Scientist: The target is the nucleoid-associated protein WPS_00290: MNQAQMMQQMRKMQQEMARIQEELANTVVEGSASGGLVTVGITGEFQVKKVTIKPDAVDPDDVETLEDLLVVALNDALGKVQALSSQKMGALTGGLKIPGM

The starting nanobody, numbered sequentially along its chain, is: EVQLVESGGGVVQPGGSLRLSCAASGFTSITLISYWYRQAAGIERELIASIDGSGRTEYADSVKGRFTISRDNSENTMYLQMNSLRAEDTGLYYCVKIFLNPGVFGKYGLSLHWGQGTLVTVSS

In silico complex, binder last:
Amino acid sequence: MNQAQMMQQMRKMQQEMARIQEELANTVVEGSASGGLVTVGITGEFQVKKVTIKPDAVDPDDVETLEDLLVVALNDALGKVQALSSQKMGALTGGLKIPGM
Amino acid sequence: EVQLVESGGGVVQPGGSLRLSCAASGFTSITLISYWYRQAAGIERELIASIDGSGRTEYADSVKGRFTISRDNSENTMYLQMNSLRAEDTGLYYCVKIFLNPGVFGKYGLSLHWGQGTLVTVSS
């Protein structure tokens, strides 16, 4: 049954994708700014788990600097999550690079 | 939306050759595996060739040695080179692909698409 072979491959791919997405959801990636003065933990499915701000990053007379540090830490975390997702999805393609990723 | 368009079908004499093409339109979707299916009148669709993301190919025994599946990575186009054609190769040939689609918040989905088919007629 040629169509049955295709459906079996589809089911295997769906199972592997689900495994990868569960692994990503359970993996926390940390982004940071200024040597760790501000850190942000984000899962592989982009759920923010934790923000840590060291007291040295807080100046009541300069809130804008803290806001900038948060932007840097968040963007660092987002970039790392994208790289992790691309690496994990490589298993779904049988070890080949995913085009455009 | 991903759409698949086959081309290259036609009328050919036994022993002749044809090259089918399948172009995908759509975006950011990544092809995980591609297939060629064919359907003769009154018969269930038959898987005749496949190629996966690593370039591994498989063929039905009925076409092995005569047909070659390939792809062009830069244009996202898949081909089926059909040589030594026989009357029993007559049918509607479909391109089928499974895609990995990026979604929001790091979630991915799979989708399966069929083309409309291109007719191959092998007659004397």

Where do they meet?

Colleague: Every structure and outcome here is computed, with no assay behind it. The site is largely helical and rich in methionine. Binder CDR1 and CDR3 cover target Met6, Met10, Met13, Met17 and Met89, while framework Tyr37, Leu47 and Trp114 lie against the target's N-terminal end.

Scientist: What happens with binder Ile33 to Trp, Tyr108 to Ile and Leu110 to Tyr?

Colleague: The variant is predicted to bind more weakly than the start. Ile33 and Leu110 originally share target Met13, and Tyr108 hydrogen-bonds to target Ser85, which an isoleucine side chain cannot do. No reliable pose emerges, and no single substitution can be blamed.

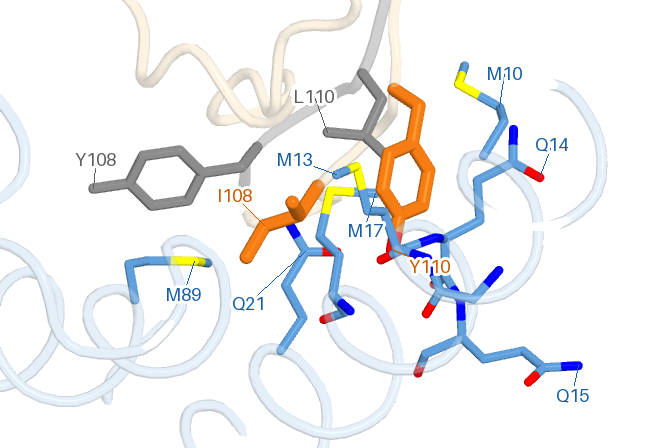
Leu110 to Tyr and Tyr108 to Ile are overlaid on the earlier pose near target Met13, Met17 and Met89, with old side chains gray, new ones orange and target residues blue. In every panel, a dashed line is a polar contact in that particular model; the text follows the consensus of the predictions, so the two can differ.

Scientist: And Phe105 to Lys?

Colleague: That is predicted to destabilize the complex. Phe105, in CDR3, only grazes target Glu45 and Phe46, and the variant's placement is uncertain, so contacts don't explain the loss.

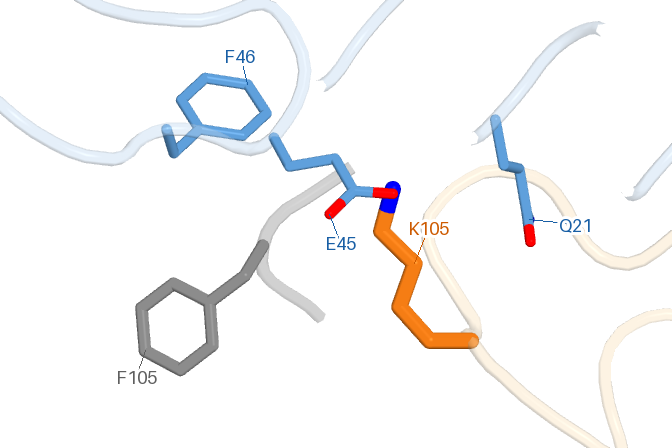
Phe105 to Lys is overlaid on the earlier pose beside target Glu45 and Phe46.

Scientist: What about Gly53 to Trp, Ile98 to Phe and Tyr108 to Ser?

Colleague: Weaker binding is predicted, with no dependable pose. Binder Gly53 lies near target Thr93, and binder Ile98 rests on target Met10 and Met13. Rings might crowd those spots, while serine would offer target Met17 and Met89 little surface, but these possibilities aren't separated.

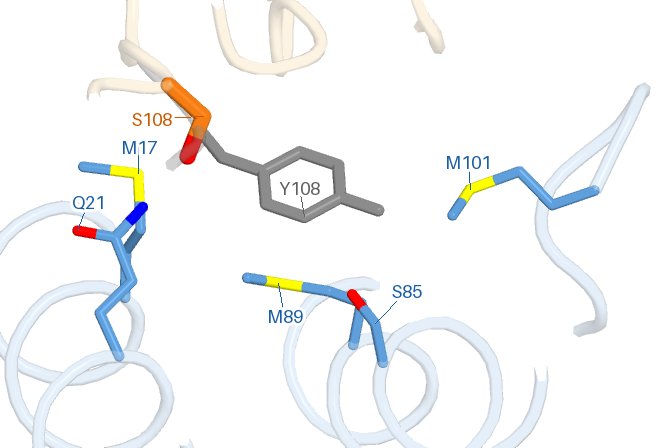
Tyr108 to Ser is overlaid on the earlier pose near target Met17, Ser85 and Met89.

Scientist: How does Lys107 to His fare?

Colleague: Predicted binding is about unchanged, so the start remains the best design so far. Histidine still lies against target Glu45 but loses lysine's salt bridge, suggesting that this charge pair contributes little.

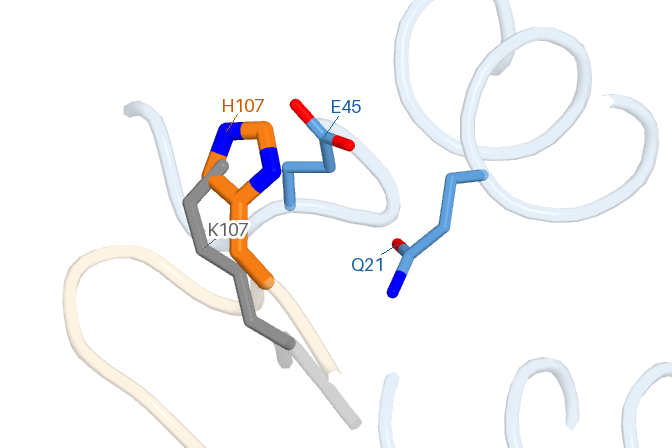
Lys107 to His is shown with target Gln21 and Glu45.

Scientist: And Tyr108 to Trp?

Colleague: It is predicted to stabilize the complex and is carried forward. This CDR3 residue keeps its packing with target Met17 and Met89 and its hydrogen bond to Ser85, though contacts with target Gln21 and Met101 drop away. The broader ring may fit the flexible methionines better while still donating a hydrogen bond.

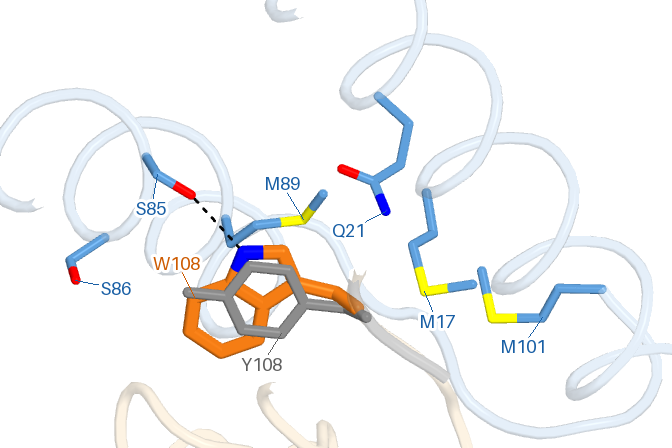
Tyr108 to Trp is shown among target Met17, Ser85 and Met89.

Scientist: What does Glu58 to Lys do?

Colleague: It leaves predicted stability much the same and isn't kept. The CDR2 glutamate has no steady partner, and lysine merely brushes target Met1 and Met101, so charge here appears unimportant.

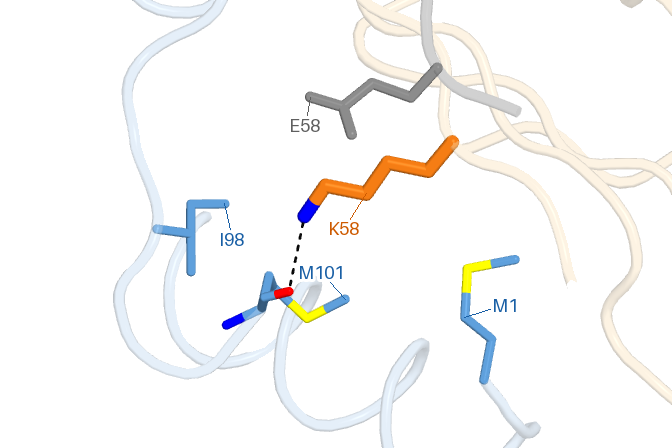
Glu58 to Lys is shown with target Met1, Ile98 and Met101.

Scientist: And Ser54 to Arg?

Colleague: The variant is predicted to bind about as tightly, so serine stays. Glancing contact with target Thr93 and Gly94 becomes hydrogen bonding to both backbones. The cost of ordering and desolvating arginine may offset those bonds.

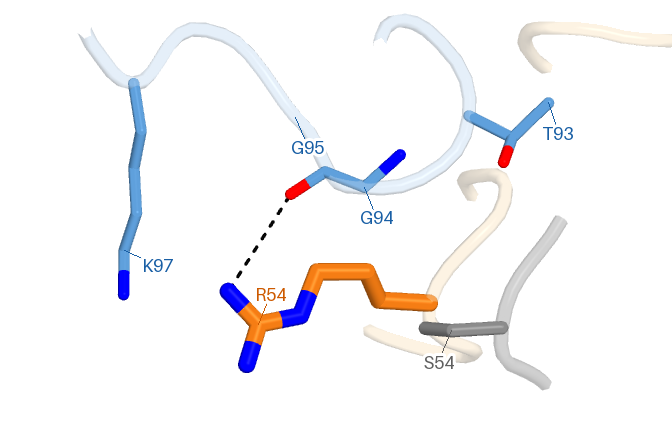
Ser54 to Arg is shown beside target Thr93 and Gly94.

Scientist: What about Ile33 to Lys, Asp52 to Asn and Arg56 to Tyr?

Colleague: Together they are predicted to stabilize the complex, and all three join the best design so far. Like isoleucine, Lys33 meets target Met13, but it also reaches Met101 and hydrogen-bonds to that residue's backbone and to target Gln9. In CDR2, Asn52 grazes target Thr93 instead of Leu96, Tyr56 loses arginine's faint contacts, and Gly53 gains a backbone bond to Thr93. Lysine's greasy stem and polar tip plausibly suit this mixed surface, though its share isn't isolated.

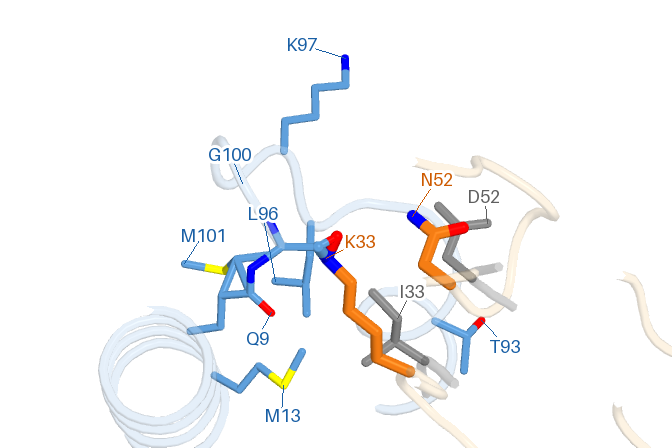
Ile33 to Lys and Asp52 to Asn are shown with target Gln9, Met13, Thr93 and Met101.

Scientist: How about Tyr35 to Ser?

Colleague: This variant is predicted to bind more weakly. The CDR1 tyrosine covers target Met6 and hydrogen-bonds to Gln9, and serine seems too short for either job. Binder Tyr37 also loses its hold on target Asn2.

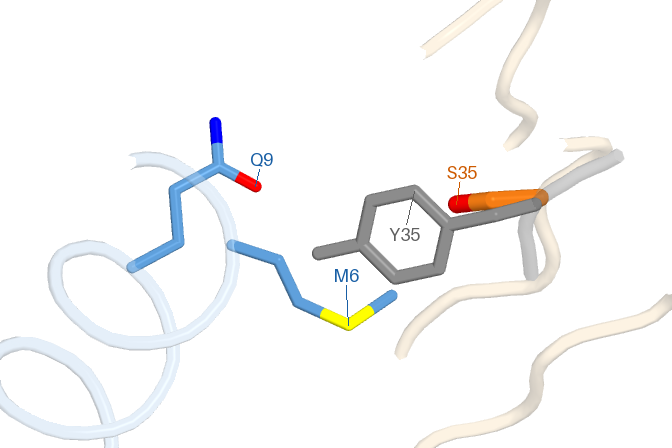
Tyr35 to Ser is shown with target Met6 and Gln9.

Scientist: Suppose we take Lys33 to Ile and Trp108 to Tyr?

Colleague: The double reversal is predicted to destabilize the complex, so lysine and tryptophan stay. Ile33 touches target Met13 and Ile98 but loses the hydrogen bonds. Tyr108 keeps target Met17, Ser85 and Met89 but gives up Ser86. Either loss could matter.

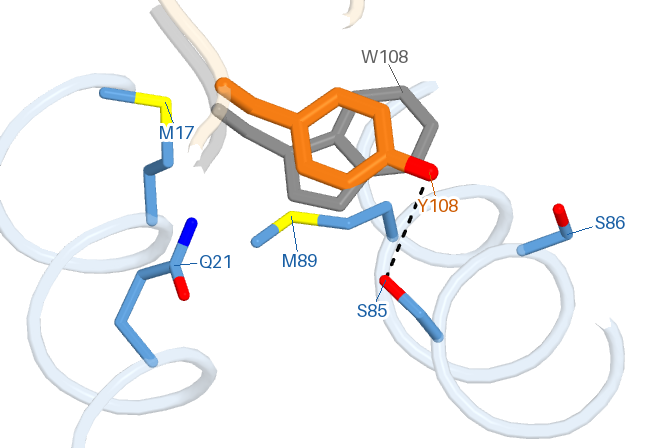
Trp108 to Tyr is shown near target Met17, Ser85, Ser86 and Met89.

Scientist: And Leu110 to Met?

Colleague: Tighter binding is predicted, making this the best design so far. Both CDR3 side chains contact target Met10, Met13, Gln14 and Met17, and binder Lys33 slips off Met13, so contacts alone don't explain the gain. Unbranched methionine may follow the helix surface more closely.

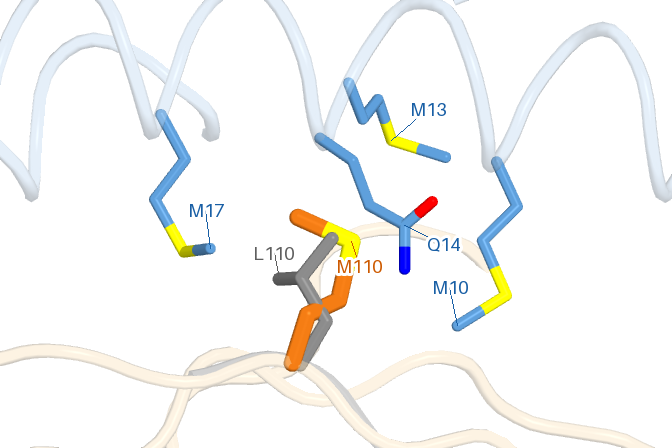
Leu110 to Met is shown against target Met10, Met13, Gln14 and Met17.

Scientist: What does Phe105 to Leu do?

Colleague: Predicted binding hardly moves, and phenylalanine stays. Both skim target Glu45 and Phe46. Given the lysine result, hydrophobic character may matter more here than a ring.

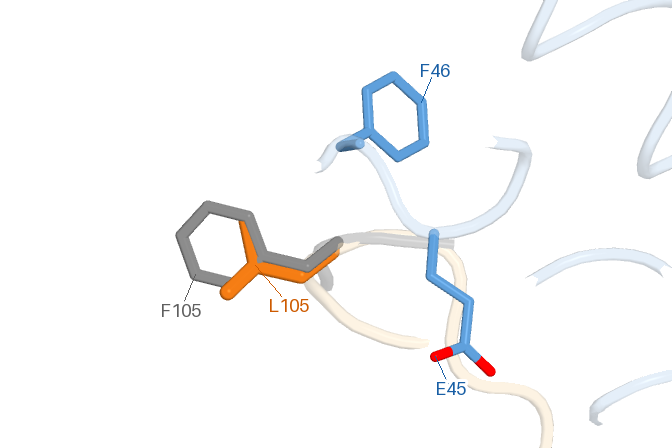
Phe105 to Leu is shown beside target Glu45 and Phe46.

Scientist: What about Tyr59 to Asn, Leu100 to Ile and Gly106 to Arg?

Colleague: The variant is predicted to bind far more weakly. Binder Leu100 spans target Met17, Met89 and Leu92, whereas isoleucine keeps only Met89. Arg106 loses glycine's backbone bond to target Gln21, and binder Lys107 loses its salt bridge. Position 59 has no steady contact either way. Altered branching and the loss of glycine may distort CDR3, but their effects can't be told apart.

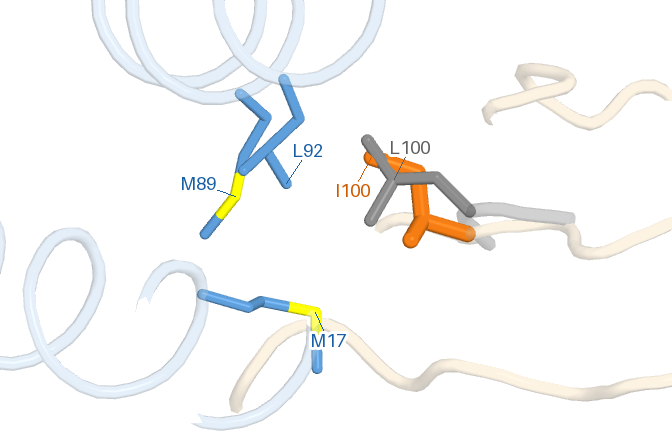
Leu100 to Ile is shown with target Met17, Met89 and Leu92.

Scientist: And Val96 to Phe?

Colleague: It is predicted to destabilize the complex. Valine, at the base of CDR3, sits against target Met6, which phenylalanine scarcely contacts. Binder Lys33 also loses target Gln9, and binder Trp108 loses target Met17, suggesting that the bulk shifts the interface.

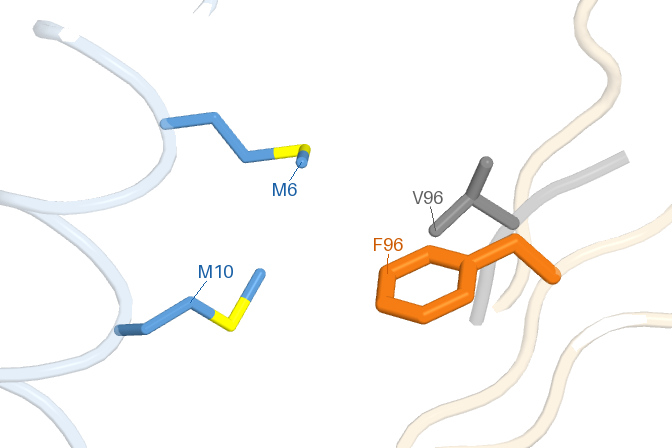
Val96 to Phe is shown near target Met6 and Met10.

Scientist: How do Phe105 to Arg, Lys107 to Asn and Leu112 to Tyr fare?

Colleague: Much weaker binding is predicted, without a trustworthy pose. Beforehand, Leu112 nestles against target Met6 and Met10, while the other two adjoin target Glu45. Crowding at 112 or another positive charge at 105 could be responsible, but the cause is unresolved.

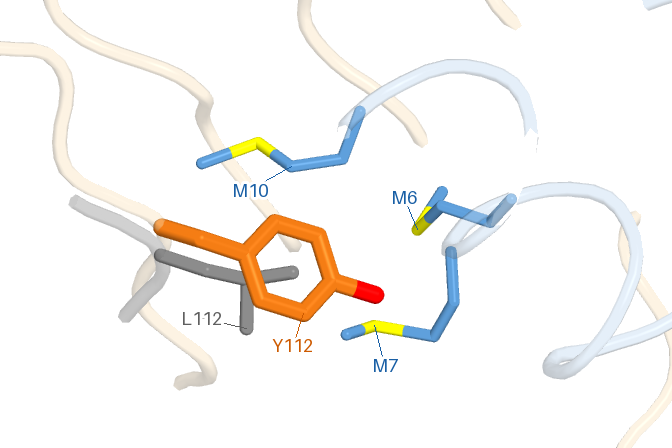
Leu112 to Tyr is overlaid on the earlier pose near target Met6, Met7 and Met10.

Scientist: And Ile30 to Arg with Gly109 to Tyr?

Colleague: The pair is predicted to stabilize the complex and is kept. Arg30, in CDR1, retains isoleucine's contact with target Thr93 and adds a hydrogen bond to the target's Ser86 backbone. Tyr109, like glycine, only brushes target Met17. Binder Trp108 and Met110 lose target Met17 and Met10, respectively. The new bond may help, but neither substitution is tested alone.

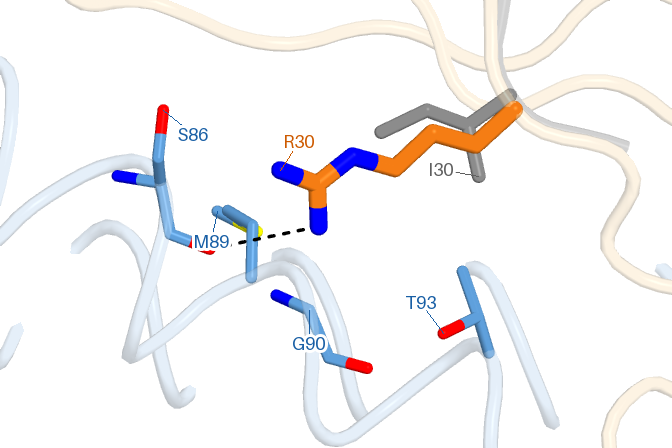
Ile30 to Arg is shown with target Ser86 and Thr93.

Scientist: Which design comes out best overall?

Colleague: The one carrying Arg30, Lys33, Asn52, Tyr56, Trp108, Tyr109 and Met110. Its interface is confidently modelled, and it is predicted to bind far more tightly than the start: EVQLVESGGGVVQPGGSLRLSCAASGFTSRTLKSYWYRQAAGIERELIASINGSGYTEYADSVKGRFTISRDNSENTMYLQMNSLRAEDTGLYYCVKIFLNPGVFGKWYMSLHWGQGTLVTVSS

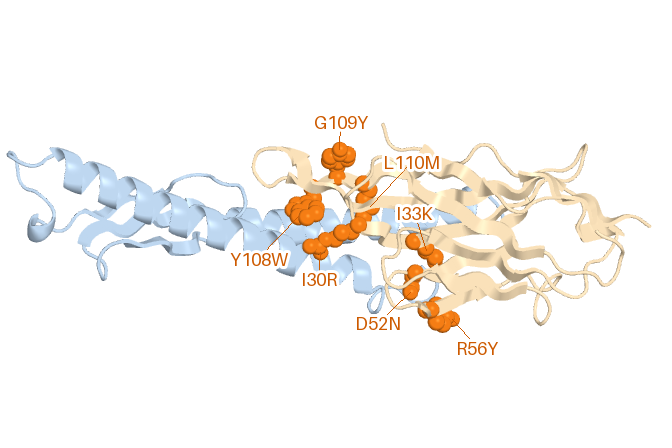
The whole complex shows the target in pale blue and the binder in pale orange, with substituted side chains as orange spheres.

Scientist: So what does this target want from a binder?

Colleague: The predictions favor well-fitted hydrophobic side chains over its methionines: binder Leu32, Val96, Ile98, Leu100 and Leu112, with flexible methionine at 110. They also favor aromatics that both pack and hydrogen-bond, namely binder Tyr35, Tyr37 and Trp108. Long side chains with hydrogen-donating tips at 30 and 33 appear useful, though only combined substitutions support that.

They disfavor shrinking Tyr35, enlarging Val96 to phenylalanine or putting lysine at 105, and less certainly, disturbing Leu100, Gly106 or Leu112. Extra positive charge at binder positions 54 or 58 brings no predicted benefit.